The target is a bacterial ParB-like plasmid partition protein.

Target sequence: MAHTLAVANQKGGVGKTSTTFHLAGAAARRGLRTLVIDADPQGNLTSSLGPADLAADSVGLADALSPNTDETLSDVIVQTEWEGVDLVPTTGTTLAAVQQEIASLSLGREHVMRQRLEQLGDTYELVLIDCPPSLDALSINAFTAASEVVVVTHADKYAGEGLIKLAGTMSQVRQFCARPDLRIAGIIFNAYDPNVKEQAHWYREINAAAEQMEIPVVHPPVPKRITLVECTFSGTRLDLSRDRRAADLVPIFDRHLRTLHPAS

Starting nanobody, numbered sequentially along the chain: EVQLVESGGGLVQPGGSLTLSCAASGSTFSLYAMAWYRQAPGKKRELVAGINRNGGAIYMDSVKGRFTISRDNAKNSVYLQMNSLRAEDTAVYYCAAVLKRSGYQEGYWGQGTLVTVSS

Modelled complex:
């Protein structure tokens, strides 16, 4: 079975999708057979990573999860322009409706994504799930399907509240979704500026709290760089960017992936 | 290929508002992510806001809460509503259609429209 990482946050705007995008770039650089799943109804990861000719009404994750279709994940996977990296896209507006269909199931509603992923067998070494920004049925499905959860956050006063809420949700998944083994693989701090005293303060406080909770922190923190946002938006892999500032950022995500998915 | 034409720039007082428009022609507009960039005198061009094919928007911190990007695929147009304008918003604003290619940052750019915020 593939090593499956659910990339999650409690609040939009902390760089979850950008982190997923750049980790997929690191996976491509390592030659890992990788599937990336866009589980955010906004479809931002698909816009960044999907092929340029992907139709606006293309089948995607919604079709593979709907109890009302016969589509499988294999039926909806598309190749990206990055060799070895495939995508389950989210296009149009149907994923939000399918989330409600899943929430209405009387049995097995938390296991829909897990069951679909099991059908892929050993096709992929790594699966990255870009979770929606809220803790709802689709996020519960992603957590239940995942080997581990990766938390993306900012170093601010709200990150502690977000971490506590996420830990509570994961405790419920462990207890009620037959996943007693589910854990947080690590916390990634995004858009971090150590010269901002408040960020440096909260970075230290959250690292200390994470240590007490035995939750790993993934190092180094991702710096605040417009280059990261621009590459994500344009769909440009960092190592292939013509912007010379991108080269200095490549090792950060390569190290993150080595931490989250160690070499065998 | 897509061609982009911006309009709506002008002189405005601090605290005022402007709406920029970008009309696209040529290729299928609905397949592109669209963005507004700006370039102030003596500075590099910087991203202001972007909007993906599905309407999901991103904003740089300096404009969040004041600017709104939107798109109308039926009219092949993208808009930037700029409220609470400040002198630091003075720049030439460019519309861009973002083409996703492996290893290439290929974009289609408009000619720009000048926004001047001055009392």
């Amino acid at each position: 079975m593939a090593h499956t990482l659910a990339v999650a946050n409690q609040k939009g705007g902390v760089g979850k999708t950008s982190t997923t995008f750049h980790l997929a770039g690191a996976a491509a650089r390592r030659g890992l057979r990788t599937l990336v799943i866009d589980a955010d109804p906004q479809g931002n990861l698909t816009s960044s990573l999907g092929p340029a000719d992907l139709a606006a009404d293309s089948v995607g994750l919604a079709d593979a999860l709907s109890p009302n279709t016969d589509e499988t994940l294999s039926d909806v996977i598309v190749q990206t322009e990055w060799e070895g990296v495939d995508l389950v896209p989210t296009t149009g507006t149907t994923l939000a409706a399918v989330q409600q269909e899943i929430a209405s199931l009387s049995l097995g509603r938390e296991h829909v994504m897990r069951q679909r992923l099991e059908q892929l067998g050993d096709t992929y070494e790594l699966v990255l799930i870009d979770c929606p920004p809220s803790l709802d049925a689709l996020s519960i499905n992603a957590f239940t399907a995942a080997s581990e959860v990766v938390v993306v956050t900012h170093a601010d006063k709200y990150a502690g509240e977000g971490l506590i809420k996420l830990a509570g949700t994961m405790s419920q998944v462990r207890q009620f979704c037959a996943r007693p083994d589910l854990r947080i693989a690590g916390i990634i701090f995004n858009a971090y500026d150590p010269n901002v005293k408040e960020q440096a303060h909260w970075y230290r406080e959250i690292n200390a709290a994470a240590e007490q909770m035995e939750i790993p922190v993934v190092h180094p923190p991702v710096p605040k760089r417009i280059t990261l946002v621009e590459c994500t938006f344009s769909g440009t892999r960092l190592d292939l960017s013509r912007d010379r500032r991108a080269a200095d950022l490549v090792p950060i995500f390569d190290r993150h992936l080595r931490t989250l998915h160690p070499a065998s | 290929e897509v061609q982009l034409v911006e309009s709506g720039g002008g002189l405005v007082q601090p605290g005022g508002s402007l709406t920029l428009s970008c009309a696209a022609s040529g290729s299928t507009f609905s397949l592109y992510a669209m963005a507004w960039y700006r370039q102030a005198p003596g500075k590099k061009r910087e991203l202001v806001a972007g909007i993906n094919r599905n309407g999901g928007a991103i904003y740089m911190d300096s404009v969040k809460g004041r600017f709104t990007i939107s798109r109308d695929n039926a009219k092949n147009s993208v808009y930037l509503q700029m409220n609470s304008l400040r002198a630091e918003d003075t720049a030439v604003y460019y519309c861009a259609a973002v083409l996703k290619r492996s290893g290439y940052q290929e974009g289609y750019w408009g000619q720009g429209t000048l926004v001047t915020v001055s009392s």

All structures and outcomes here are computed, so any verdict on binding reflects the predicted interface and has not been tested at the bench.

Trial 1, N52Y/N54D, is expected to hurt. In the binder's CDR2, Asn52 hydrogen-bonds to target Asn44 and rests against Ser47, while binder Asn54 only grazes the surface. The variant cannot be placed reliably on the target, so its contacts offer no explanation, and the starting design remains the current lead.

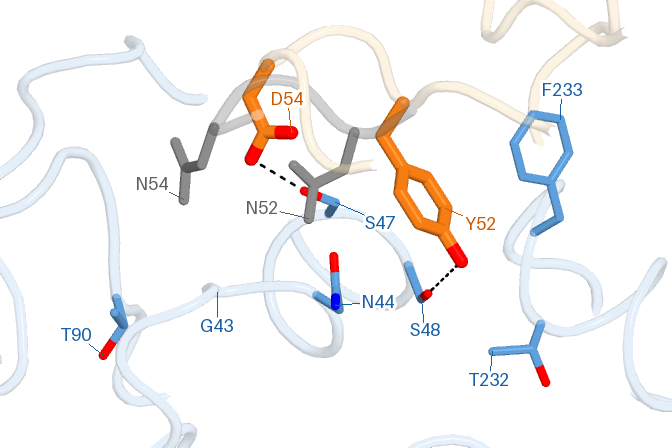
N52Y/N54D near target Gly43, Asn44 and Ser47, with old side chains in gray, new ones in orange and target residues in blue. In every panel, a dashed line is a polar contact in that particular model; some don't hold up in repeat predictions, and the text doesn't count them.

Trial 2 makes A33N/Q105S, which is expected to help. In CDR1, Asn33 keeps the alanine's contact with target Phe233 and adds a hydrogen bond to its backbone. In CDR3, Ser105 lies against target Ser234 as the glutamine did, and also bonds to Thr236. Nearby, binder Gly103 gains a backbone-to-backbone hydrogen bond with target Arg237. Short polar side chains seem to suit this helix end and the loop after it, though neither edit is isolated. Both enter the current lead.

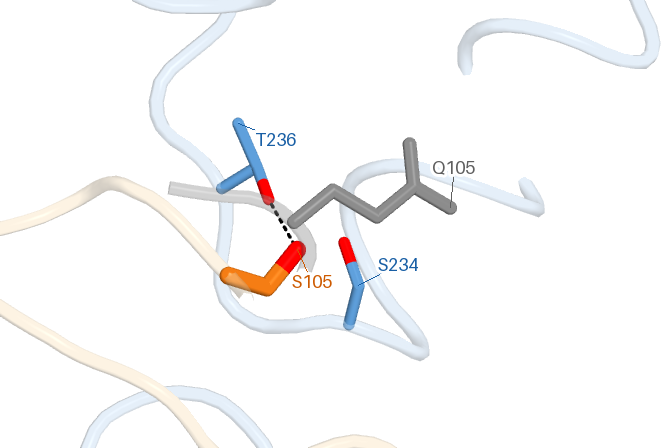
Q105S beside target Ser234 and Thr236.

In trial 3, L31V/G103W is expected to hurt badly, and is dropped. Binder Leu31 hardly meets the target, but Gly103 holds the backbone bond to target Arg237. An indole may not fit where two backbones approach so closely, although the variant has no dependable pose to confirm it.

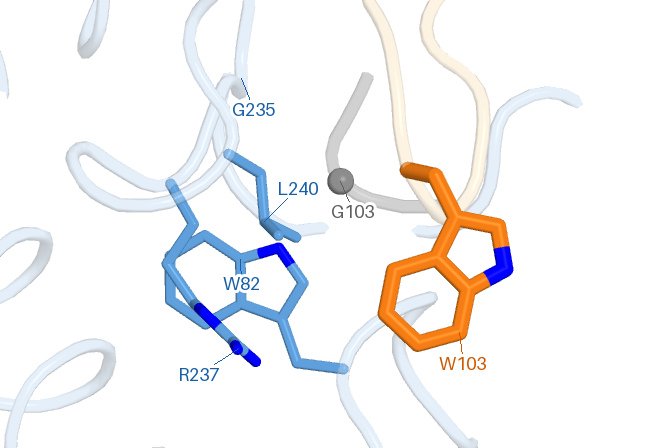
G103W laid onto the earlier design's pose, among target Trp82, Gly235, Arg237 and Leu240.

Trial 4, I51D/N52H/I58H, is also expected to hurt considerably. The binder gives up Asn52, now bonded to target Asn44 and Ser47, and the aliphatic Ile58, which leans on target Phe233. Binder position 51 usually points into the nanobody's core, where aspartate would be costly. Any of these could matter, but the docking is too uncertain to say, and none is kept.

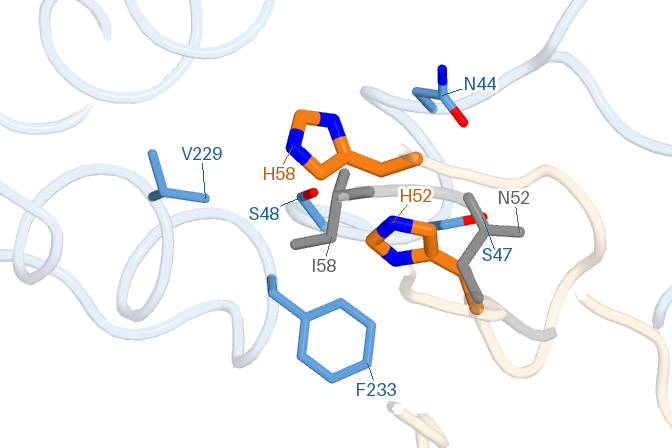
N52H/I58H near target Asn44, Ser47 and Phe233.

For trial 5 the edits are L31P/G50R/Y104F, and they are expected to hurt a great deal. All three original binder residues have only marginal target contacts, and the variant finds no convincing placement. Arginine may crowd the space that binder Gly50 leaves beside target Phe233, or proline may distort CDR1. The current lead stands.

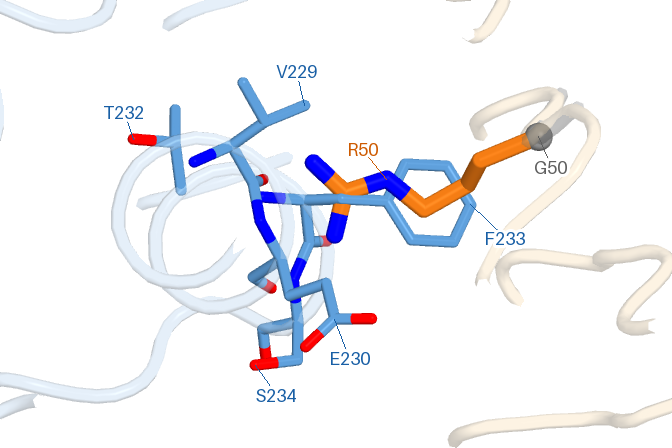
G50R laid onto the earlier design's pose, beside target Glu230, Phe233 and Ser234.

Trial 6, N52Y/S102G, is expected to help, and becomes the current lead. Binder Tyr52 trades the asparagine's hydrogen bonds for one to target Ser48, and lies against target Asn44, Ser47 and Phe233, bridging two stretches distant in sequence. Binder Asn54 gains bonds to the backbone of target Gln42 and Gly43, while binder Gly102 keeps the serine's backbone bond to target Glu81. The visible gains center on CDR2, but N52Y also belongs to the losing pair in trial 1, so its value probably depends on its surroundings.

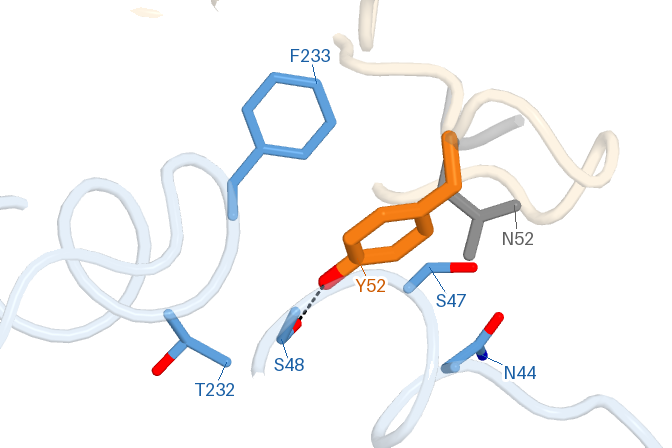
N52Y among target Asn44, Ser47, Ser48 and Phe233.

In trial 7, R53Y/N54Y/K100S is expected to hurt severely. Binder Arg53 and Asn54 bond to the target backbone, and Lys100 does so at target Ser47, Ser48 and Gly50, a helix end whose exposed carbonyls should suit an ammonium group. The tyrosines offer packing in place of hydrogen bonds, and Ser100 scarcely reaches. The bond to target Glu81 goes too. Aromatic bulk appears a poor substitute for this polar network, and the edits are discarded.

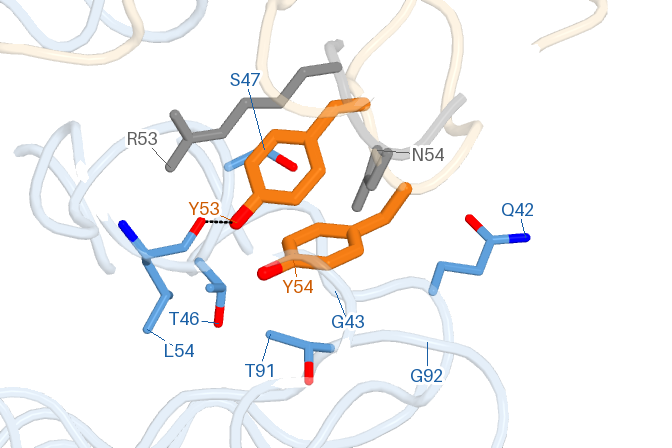
R53Y/N54Y near target Gln42, Thr46, Ser47 and Thr91.

Trial 8 brings Y52S/G56Q/I58W, which is expected to hurt markedly. It removes the binder's bridging Tyr52 ring and enlarges Ile58, changing two partners of target Phe233 at once. A spoiled fit around that phenylalanine is plausible, but there is no trustworthy pose to check. The current lead is unchanged.

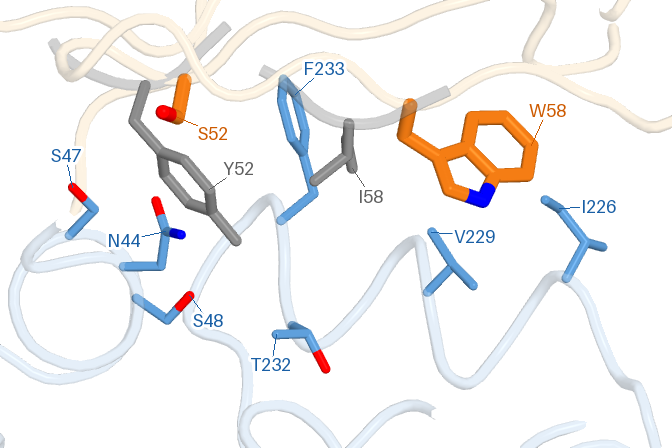
Y52S/I58W around target Ser47, Val229 and Phe233.

L31K/G50D, in trial 9, is expected to hurt badly and is set aside. Neither original binder residue makes much contact, and the variant's position on the target is unresolved. With both charges now faring poorly at binder position 50, lack of room or burial of a charge near target Phe233 is a reasonable guess, though neither edit comes alone.

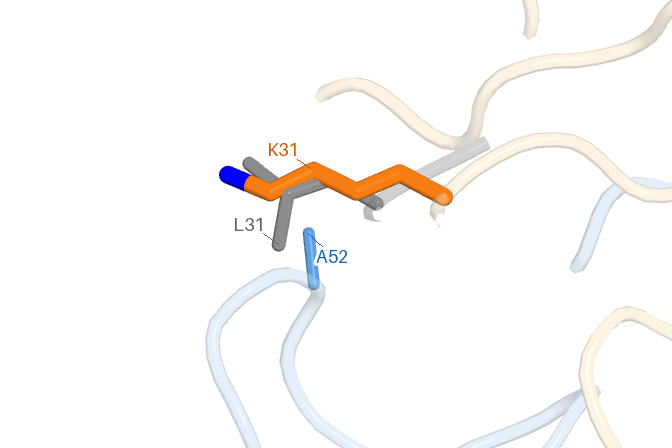
L31K beside target Ala52.

Trial 10, Y52Q/R53K, is expected to hurt substantially. Locally little changes: binder Gln52 keeps the tyrosine's contacts except with target Asn44, and binder Lys53 still bonds to the backbone of target Ala52. CDR3 shifts, however. Its Lys100 loses the bond to target Ser47, and its Gly103 swaps target Arg237 for Glu81. The cost may lie in these indirect changes, and the pair is not retained.

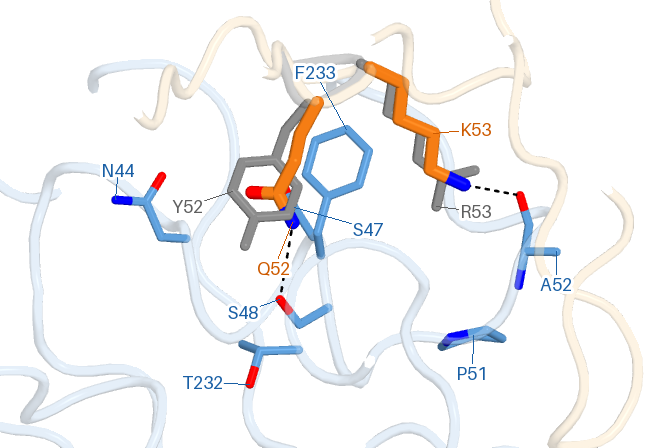
Y52Q/R53K near target Ser47, Ser48, Ala52 and Phe233.

In trial 11, N54D/G56K/I58L is expected to help greatly. Where binder Gly56 only skimmed the target, Lys56 bonds to the backbone of target Gln42, lies along Gly43 and bonds to Ser47. Binder Asp54 keeps a bond to target Ser47 but gives up the asparagine's backbone bonds, and binder Leu58 preserves the contact with target Phe233. Lysine seems to take over as donor to this loop, perhaps steadied by the nearby aspartate, although the credit cannot be divided. Binder Tyr52 loses touch with target Asn44, so that contact looks dispensable. All three edits join the current lead.

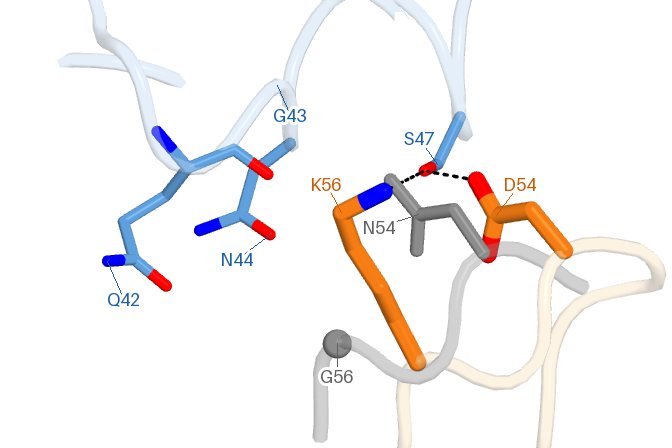
N54D/G56K beside target Gln42, Gly43, Asn44 and Ser47.

Trial 12 makes Y52K/R53T, expected to hurt heavily. Binder Lys52 reproduces the tyrosine's contacts, but Thr53 holds nothing steadily, whereas arginine reached the backbone of target Ala52 and Leu54. Binder Lys56 also loses its bond to target Ser47. The contacts suggest that position 53 needs a long donor, and the current lead keeps Tyr52 and Arg53.

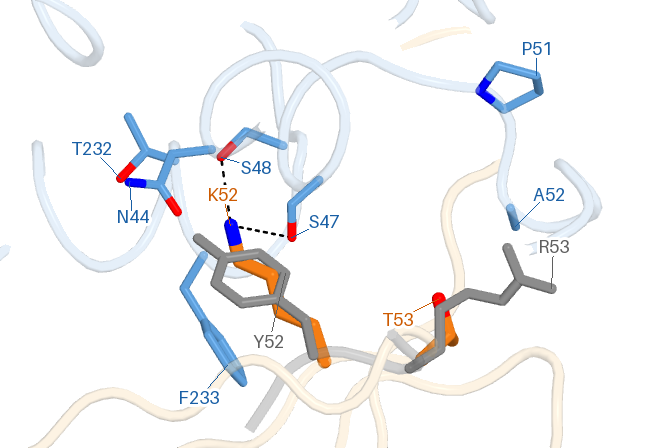
Y52K/R53T near target Ser47, Ser48, Ala52 and Phe233.

In trial 13, K56N/G103N is expected to hurt. Binder Asn56 retains both of the lysine's hydrogen bonds but no longer covers target Gly43. Binder Asn103 touches target Leu240 and forfeits the backbone bond to Arg237. The binder's Arg53 and Lys100 each lose a bond as well, so the cost may be spread across the interface. Neither edit is kept.

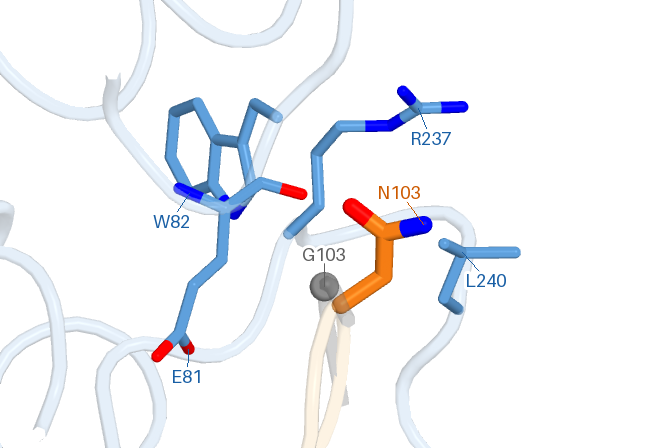
G103N among target Glu81, Trp82, Arg237 and Leu240.

Trial 14, G102S/G103A, is likewise expected to hurt, leaving the current lead in place. CDR3 loses its backbone bonds to both target Glu81 and Arg237. Since binder Ser102 makes the Glu81 bond in an earlier design, suspicion falls on Ala103, whose methyl may disfavor a turn that glycine adopts easily.

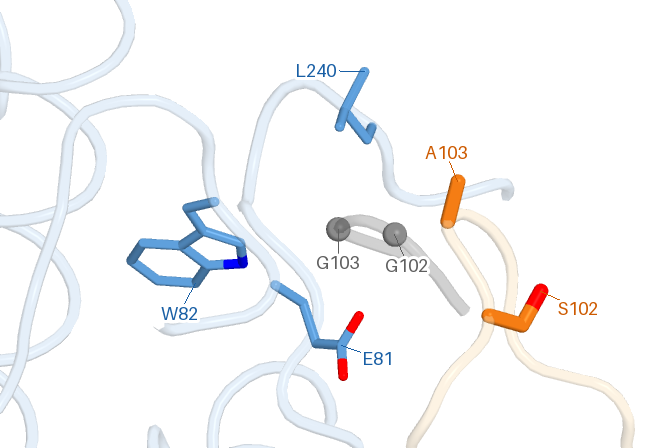
G102S/G103A near target Glu81, Trp82 and Leu240.

Trial 15 makes L31R/Y104G, which is expected to help and is carried forward. Binder Leu31 only brushed target Ala52, and Arg31 has no stable partner. Binder Gly104, like the tyrosine, is in glancing contact with target Thr236 and Leu240. The contacts do not explain the gain, though another glycine might ease the CDR3 turn.

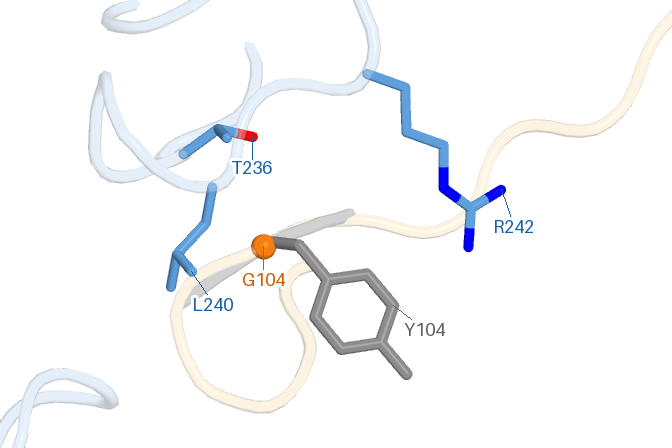
Y104G near target Thr236, Leu240 and Arg242.

That variant is the best design overall. It carries L31R/A33N/N52Y/N54D/G56K/I58L/S102G/Y104G/Q105S, and its interface is confidently modelled and predicted to be far better than the starting one.

Final sequence: EVQLVESGGGLVQPGGSLTLSCAASGSTFSRYNMAWYRQAPGKKRELVAGIYRDGKALYMDSVKGRFTISRDNAKNSVYLQMNSLRAEDTAVYYCAAVLKRGGGSEGYWGQGTLVTVSS

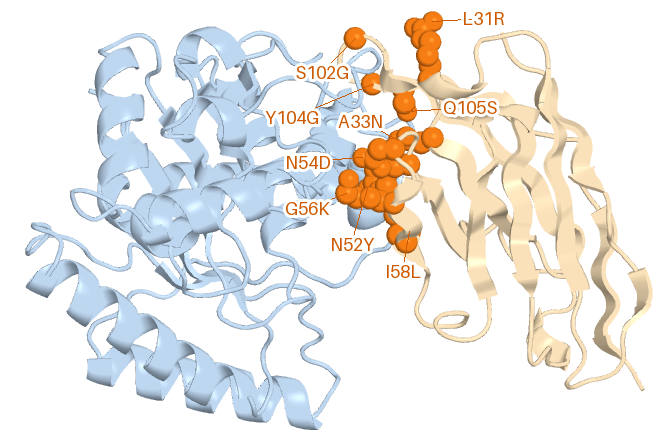
The whole final complex, with the target in pale blue, the binder in pale orange and side chains that differ from the start as orange spheres.

The predictions favor a binder that surrounds target Phe233 and supplies hydrogen bonds to the exposed backbone nearby. Around the phenylalanine, that means binder Asn33, a small Ala35, an aliphatic residue at 58, and Tyr52 bridging to target Ser47 and Ser48. Along the target stretch from Gln42 to Leu54, they favor the binder's long donors Arg53, Lys56 and Lys100, with a short polar residue at 54. In CDR3 they favor small residues: Gly102 and Gly103 bring the backbone to target Glu81 and Arg237, and binder Ser105 bonds to target Thr236. The binder's Met60, Asp61 and Val98 meet target Ile226, Lys224 and Ser234 respectively, though no trial tests them.

The predictions disfavor charged side chains at binder position 50, replacing Gly103, giving up the Tyr52 ring, shortening Arg53 or Lys100, and aromatic residues at 53, 54 or 58. Every trial combines edits, so each of these preferences is inferred from groups of changes.